Side-chain swaps in a minibinder for putative acyl-activating enzyme 19

The target was putative acyl-activating enzyme 19 from Mesangiospermae, possibly a single domain of it.

Target sequence: MGCFAVTIDGPVFAGACISSVLPTQVLICSRNGSVYSFDLERGALIWEYQVGDPITSSAYVDEHTQLKSNPSHPGDRLACICSSSGSIHVIRINEDAKQEKIHLEGVPASSPVQQFAVMDLRGDIFSSPVMISGRIFVGCRDDYIHCITVVP

Starting binder sequence: GPPPPRLPRIVRVRIEGDRATVERIPPPDVDLSGFSRAELREIARNLIANFARYLQRESDDPDERRRLLALYRRAVRRLLAVLREN

Modelled complex:
Amino acid sequence: MGCFAVTIDGPVFAGACISSVLPTQVLICSRNGSVYSFDLERGALIWEYQVGDPITSSAYVDEHTQLKSNPSHPGDRLACICSSSGSIHVIRINEDAKQEKIHLEGVPASSPVQQFAVMDLRGDIFSSPVMISGRIFVGCRDDYIHCITVVP
Amino acid sequence: GPPPPRLPRIVRVRIEGDRATVERIPPPDVDLSGFSRAELREIARNLIANFARYLQRESDDPDERRRLLALYRRAVRRLLAVLREN
Repeated sequence: MGCFAVTIDGPVFAGACISSVLPTQVLICSRNGSVYSFDLERGALIWEYQVGDPITSSAYVDEHTQLKSNPSHPGDRLACICSSSGSIHVIRINEDAKQEKIHLEGVPASSPVQQFAVMDLRGDIFSSPVMISGRIFVGCRDDYIHCITVVP
Repeated sequence: GPPPPRLPRIVRVRIEGDRATVERIPPPDVDLSGFSRAELREIARNLIANFARYLQRESDDPDERRRLLALYRRAVRRLLAVLREN
């Protein structure tokens, strides 16, 4: 895989998020408050998700959880993004969003990404979260490491 | 329709100087148990790595980075001990 250059609106503080369970997507968080997904092979933008506050850490994909949408499609994945201001966003990502968008001409396309859950901590979040089996671990400037669970 | 997803907190570990104190927030409908050894190792590895990367961006003093990372490692060990016990 060769390197490719991608222009992101706003500065990028943290590294890209790549996961084996989302093999075609790279997630890039920007201090401008958006998360971008790019196609790893083509470099094309797949989707943008707005957190609305600066993001200075990497996203984390829960490789141990998959949500079923229907029996004939790959399931959806959850990812966690934390703003530096203390927002925790869990997003639901369609594993094959670009593929389904191409095949659904004339029918409303399913969203490639959607908000799953949001909560706020009382303090800045300084490092990337960890999300495993529906549980989120974050360090916060409120002097805590928090363990948070997703309840669908 | 179905109820909206929730994100309740279930455990907090307070870091205060060289101490790490567990605060359990009693979740009436959420169980702390169920982590495999592999999951616990993955949690620890990634929490430590994520904090180490943060420190490399935020501190130019390698002695300070080592001290803070050691404190964070102790807090993570205390968290894992709680997760194992349940």

Every structure described here, and every gain, loss or absence of change in binding, was estimated by computation rather than measured.

The first variant carried the binder loop swap F35L, and its predicted effect was negative. F35 had rested against R135 and F137 of the target, whereas leucine reached only R135. The smaller side chain probably gave up useful contact between the two aromatic rings. The starting design remained the baseline, the best design so far.

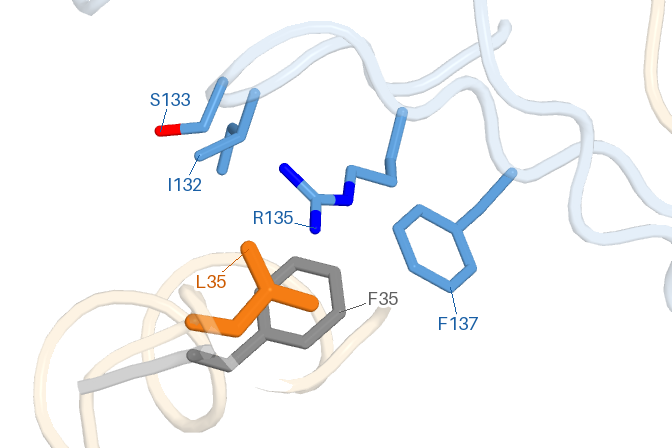
F35L beside target residues I132, R135 and F137, with the old side chain in gray, the new one in orange and the target's residues in blue. Throughout, dashed lines are the polar contacts of just the one model drawn; some don't hold up in repeat predictions, and the text doesn't count them.

N46F and Y54M, both in the binder's first helix, were together predicted to weaken binding greatly. N46 had hydrogen-bonded to target Y60 and touched V130, while Y54 had lain against target F126 and hydrogen-bonded to R141. Neither new side chain could keep those bonds, which may explain the loss, but the variant could not be placed reliably on the target. Both swaps were dropped.

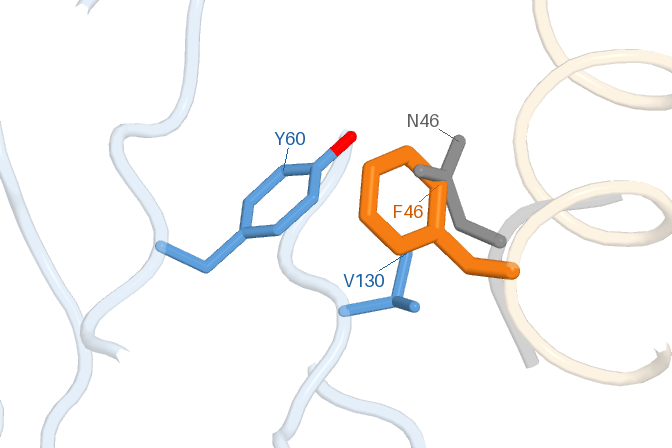
N46F with target residues Y60 and V130.

Predicted affinity was much lower with V11F, V13F and L47V. Binder V11 and V13, in the first strand, had paired through their backbones with target C147 and I145, and L47 in the first helix had covered target V130 and F137. No dependable binding arrangement emerged. The rings may have crowded the strand pairing, or the shorter valine may have left a gap, and none of the swaps was kept.

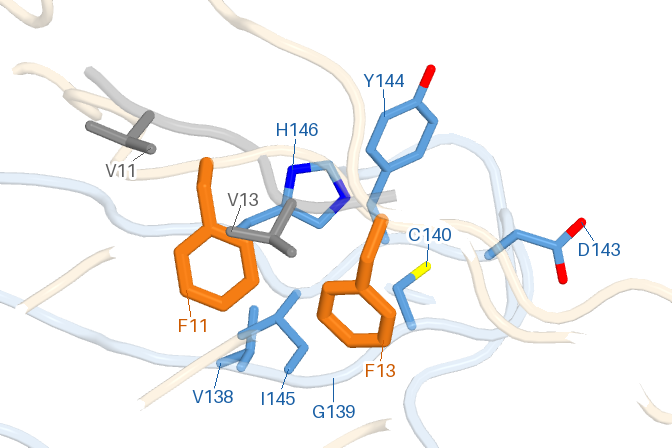
V11F and V13F, laid onto the baseline's pose, near target residues D143, Y144, I145 and H146.

The combination of L7A, E42L and L47W had a strongly negative predicted effect and was discarded. L7, in the binder's first strand, had nestled among target V90, A117, V118, M119, I148 and V150, a greasy pocket that alanine would hardly fill. The other swaps removed the hydrogen bond from binder E42 to target H64 and put a bulky ring where L47 had met target V130 and F137. With the variant's placement uncertain, the causes could not be separated.

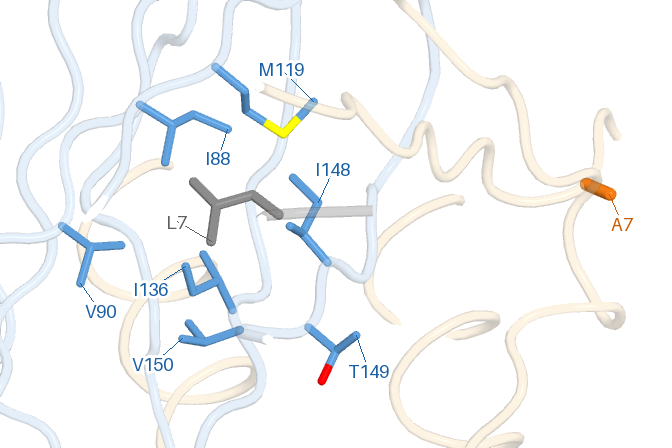
L7A, laid onto the baseline's pose, among target residues I88, V90, M119, I148 and V150.

P8E, in the binder's first strand, was predicted to strengthen binding. Glutamate kept the backbone hydrogen bond to target T149 and the contact with V151, although it no longer leaned against T149. Neighboring binder L7 gained contact with target I136. Proline fits poorly into a regular β-strand, so its removal may have let this segment settle more naturally against the target. This variant became the baseline.

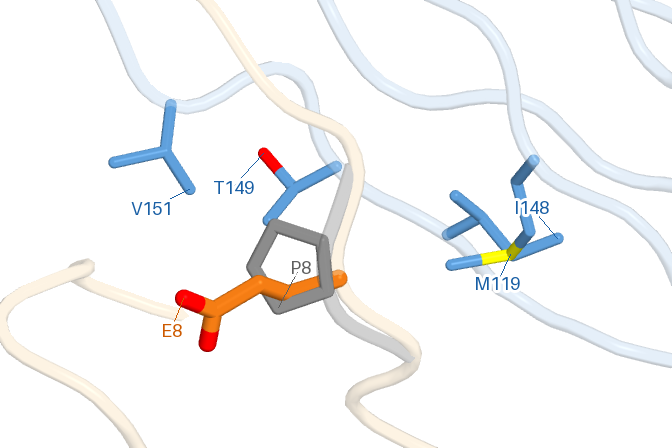
P8E with target residues T149 and V151.

With I15L and E23V, predicted affinity was lower. At binder loop position 15, leucine retained the backbone bond to target D143 but lost isoleucine's contact with target I145. In the binder's second strand, E23 had hydrogen-bonded to target Y144 and rested against it, whereas valine only grazed it. Either loss could have mattered, and the baseline stood.

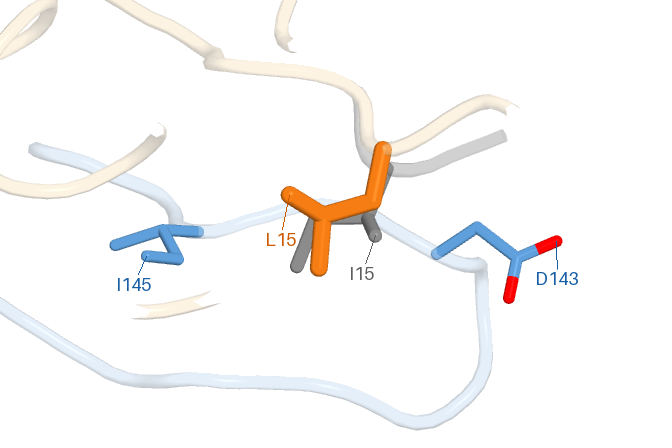
I15L with target residues D143 and I145.

Pairing I15Y with L79Y was predicted to weaken binding sharply. Binder Y15 added a hydrogen bond to the backbone of target C140 and spread over D143 and Y144. Y79, in the binder's second helix, kept leucine's contact with target F137 and bonded to the backbone of H146 and C147. Binder R9 lost contact with target M119, but the contacts, mostly gains, did not explain so large a drop. Neither tyrosine was retained.

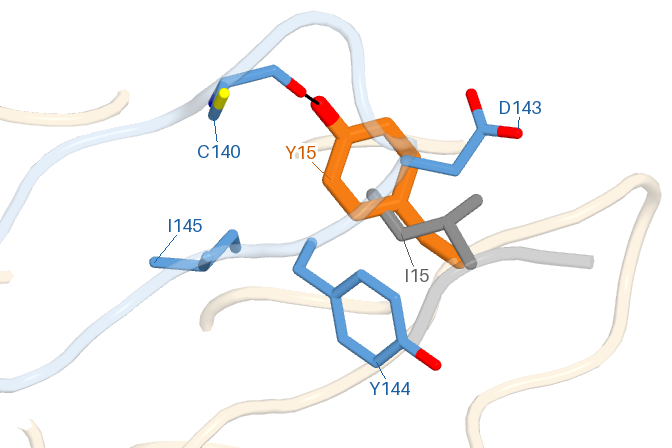
I15Y with target residues C140, D143, Y144 and I145.

R12E, V13N and I15V also gave a much lower predicted affinity and were set aside. Binder R12 had stretched across target Y144 and H146, while V13 and I15 had made backbone bonds to target I145 and D143. The variant had no trustworthy position on the target. Changing so much of this short stretch may have unsettled the strand pairing.

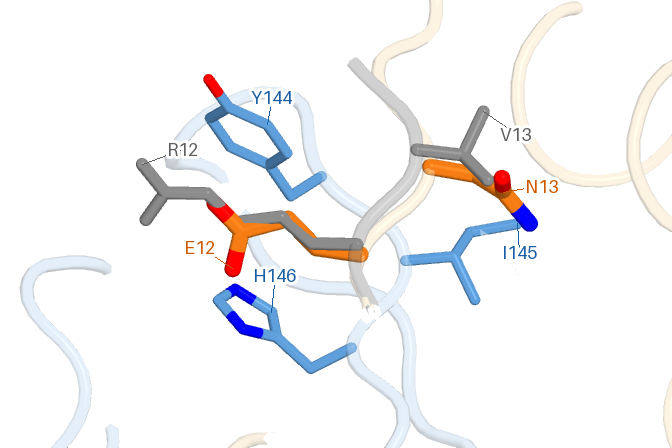
R12E and V13N near target residues Y144, I145 and H146.

R57M, in the binder's first helix, left predicted affinity essentially unchanged. Arginine had only brushed target T56 and F126, and methionine only brushed target F13. The position appeared too peripheral to contribute much, and the baseline kept R57.

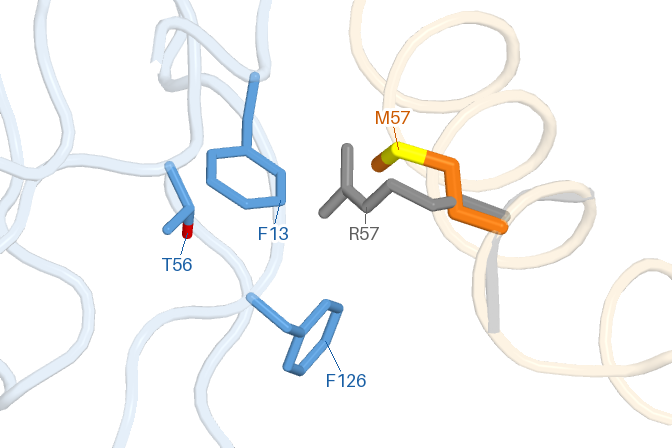
R57M near target residues F13, T56 and F126.

The predicted effect of I15L with F35Y was negative. Binder Y35 preserved the ring's contacts with target R135 and F137, and it also touched I132 and hydrogen-bonded to that residue's backbone. Binder L15 again lost contact with target I145. Its presence in both this variant and the earlier one with E23V cast suspicion on leucine, although it was never tested alone. The baseline did not change.

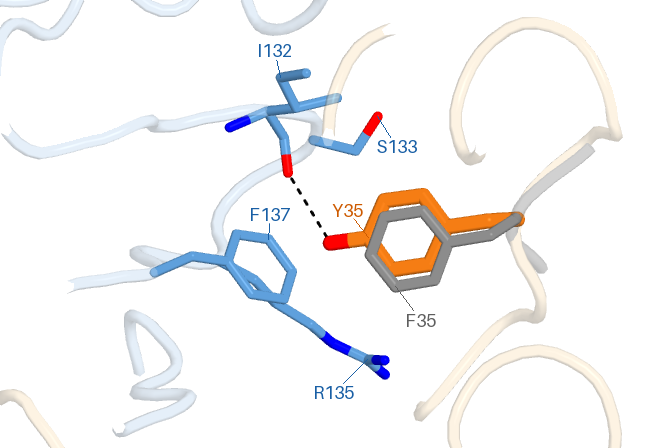
F35Y with target residues I132, R135 and F137.

A75E alone, in the binder's second helix, was predicted to weaken binding severely. Both alanine and glutamate made only glancing contact with target I145, while binder R9 exchanged its contact with target M119 for a hydrogen bond to H146. These shifts said little about the size of the loss. A plausible cause was the cost of putting a larger, charged group beside a hydrophobic surface, and alanine stayed.

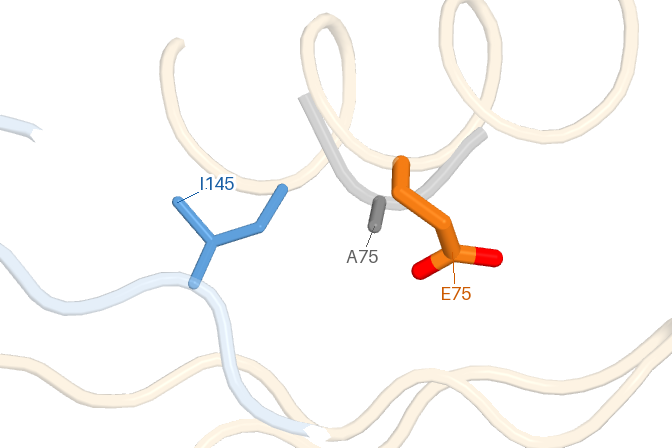
A75E beside target residue I145.

Predicted affinity was higher after V13S and S33V. Both binder positions kept their backbone hydrogen bonds, the strand residue 13 to target I145 and the loop residue 33 to target R135. The differences appeared nearby: binder R14 formed a salt bridge with target D143, and I15 settled against target D143 and Y144. Binder E23 lost its hold on target Y144, and R9 no longer touched target M119. A better fit at the end of the strand may have outweighed those losses, though neither swap could be credited separately. Both joined P8E in the new baseline.

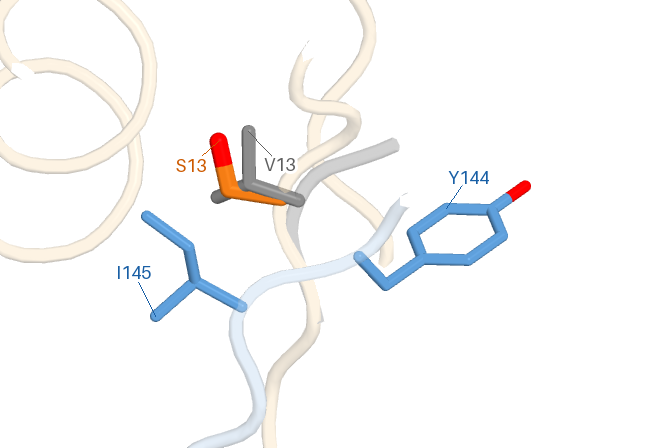
V13S with target residues Y144 and I145.

P5W together with Y72I had a large negative predicted effect. In the binder's opening loop, tryptophan extended proline's contact with target F116 to V150, V151 and P152. In the second helix, however, Y72 had bridged target F126 and I145, and isoleucine scarcely reached I145. Binder I15 and A75 also lost contact with target I145, and the salt bridge from binder R14 disappeared. Loosening around I145 may have cost more than the tryptophan offered, and both swaps were rejected.

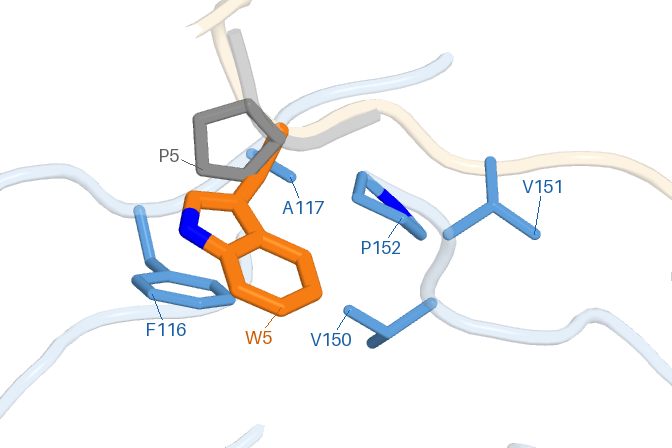
P5W with target residues F116, V150, V151 and P152.

R9I, N46R and F51Y were jointly predicted to strengthen binding. In the binder's first strand, R9 had touched target H146 and I148, whereas isoleucine lay against M119 and I148, a nonpolar pair that suited its chemistry. In the first helix, R46 preserved asparagine's hydrogen bond to target Y60 and its contacts with Y60 and V130, and Y51 stayed against target F126. Binder E42 lost contact with target I132. The clearest local change was at position 9, but the gain belonged to the group, and all three swaps entered the baseline.

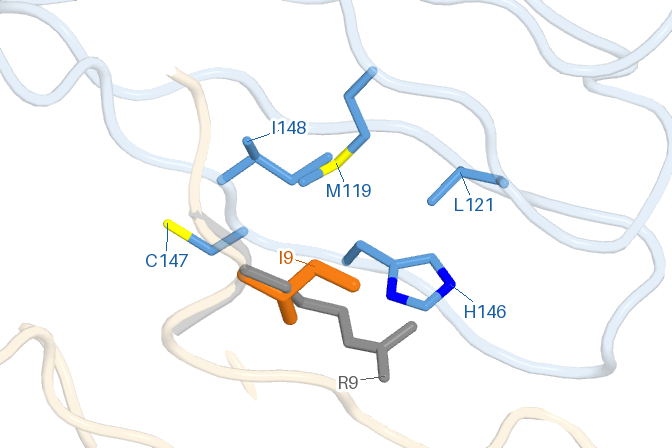
R9I with target residues M119, H146 and I148.

F35Y with Y72W had a neutral predicted effect. Binder Y35 added hydrogen bonds to target R135 and the backbone of I132, and binder W72 reached target G139 while still spanning F126 and I145. Binder L7 lost contact with target I148. The new hydrogen bonds may merely have replaced bonds to water, and neither swap was adopted.

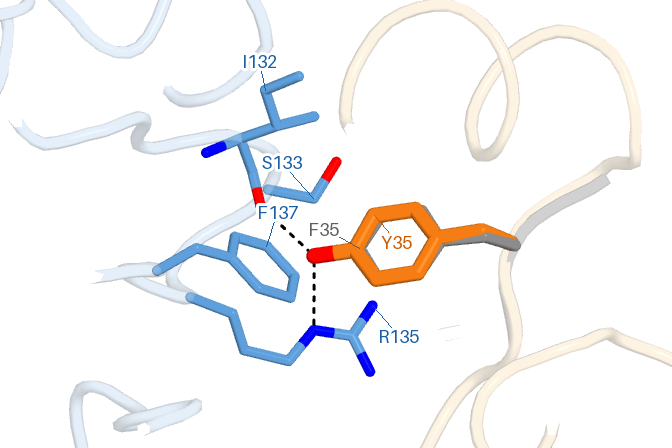
F35Y alongside target residues I132, S133, R135 and F137.

Predicted affinity hardly moved with R6Q and R14E, both in the binder's first strand. Q6 kept the backbone bond to target V151 but no longer rested against that residue. E14 still touched target Y144, yet lost the hydrogen bond to it and the salt bridge with D143. These arginine contacts therefore seemed dispensable, although the baseline kept both arginines.

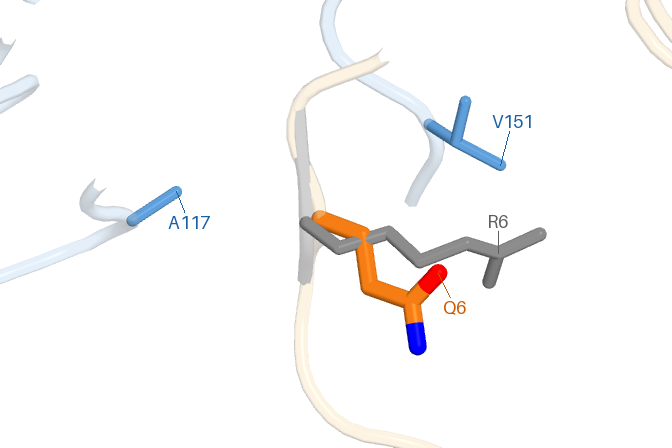
R6Q near target residues A117 and V151.

R46Y, Y51R and A75S were predicted to weaken binding substantially. Binder Y46 lay against target Y60, S128 and V130 but lacked the hydrogen bond to Y60. R51 made no lasting target contact where tyrosine had met F126, and S75 drew away from target I145. Binder L47 and N50 also stopped resting against target V130 and S128, respectively. Both helices appeared less well seated, and the variant was abandoned.

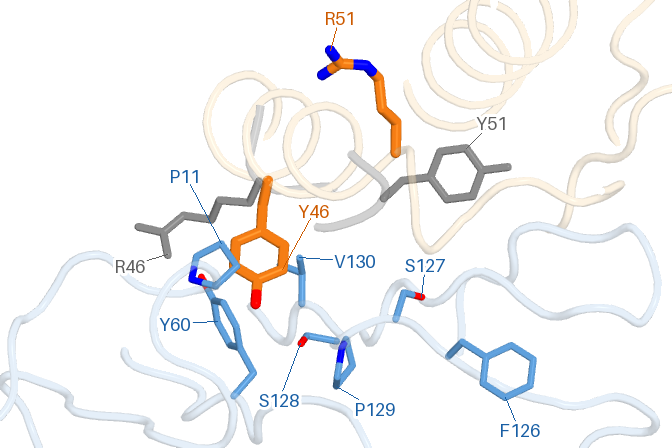
R46Y and Y51R near target residues Y60, F126, S128 and V130.

Y72W on its own made no appreciable difference to predicted affinity. Tryptophan again covered target F126 and I145 and added G139, suggesting that either large aromatic side chain could serve here. The result also implied that F35Y had been roughly neutral when paired with it, which pointed further toward I15L as the cause of the earlier loss. Y72 remained in the baseline.

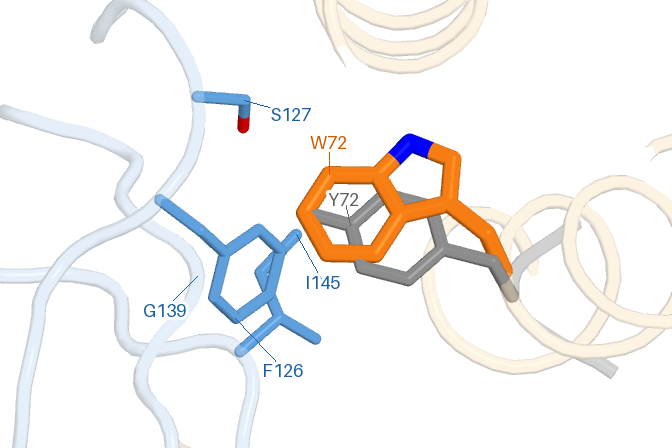
Y72W with target residues F126, G139 and I145.

The predicted effect of E42H, in the binder's first helix, was negligible. Glutamate by now had no persistent target contact. Histidine formed a hydrogen bond to target Y60, but binder R46 lost contact with target V130, so the gain and loss may have offset each other. The swap was not carried forward.

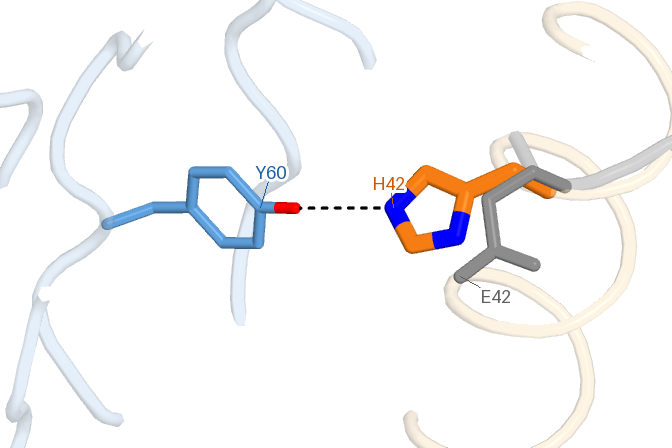
E42H beside target residue Y60.

The best design overall combined P8E, R9I, V13S, S33V, N46R and F51Y. Its interface was modelled with confidence, and its predicted affinity was much higher than that of the starting design.

Final binder sequence: GPPPPRLEIIVRSRIEGDRATVERIPPPDVDLVGFSRAELREIARRLIANYARYLQRESDDPDERRRLLALYRRAVRRLLAVLREN

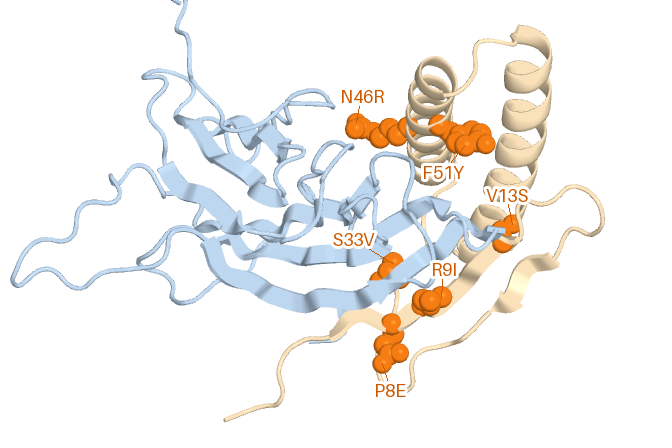
The final complex, with the target in pale blue, the binder in pale orange and the side chains that differ from the start as orange spheres.

Taken together, the predictions favored a binder whose residues 6 to 15 paired through their backbone with the target strand running from D143 to V151. Along that stretch they favored glutamate over proline at position 8, and the best design had leucine at 7 in the pocket around target V90, M119 and I148, isoleucine at 9 against M119 and I148, a small serine at 13, and isoleucine at 15 against I145. The arginines at binder positions 6, 14 and 57 appeared replaceable.

Beside the strand, the predictions favored aromatic rings at binder position 35 for target R135 and F137, and at 51, 54 and 72 around target F126. Binder I43, L47, L79 and L83 supplied hydrophobic cover for target F137, while position 46 seemed to need a side chain such as asparagine or arginine that could hydrogen-bond to target Y60. The clearest swaps to avoid, each tested alone, were leucine at binder position 35 and glutamate in place of the small, nonpolar A75. Grouped swaps also cautioned against altering I15 or L47, shrinking L7 or Y72, and adding rings at 11, 13, 46 or 79. Extra contacts alone did not reliably raise predicted affinity.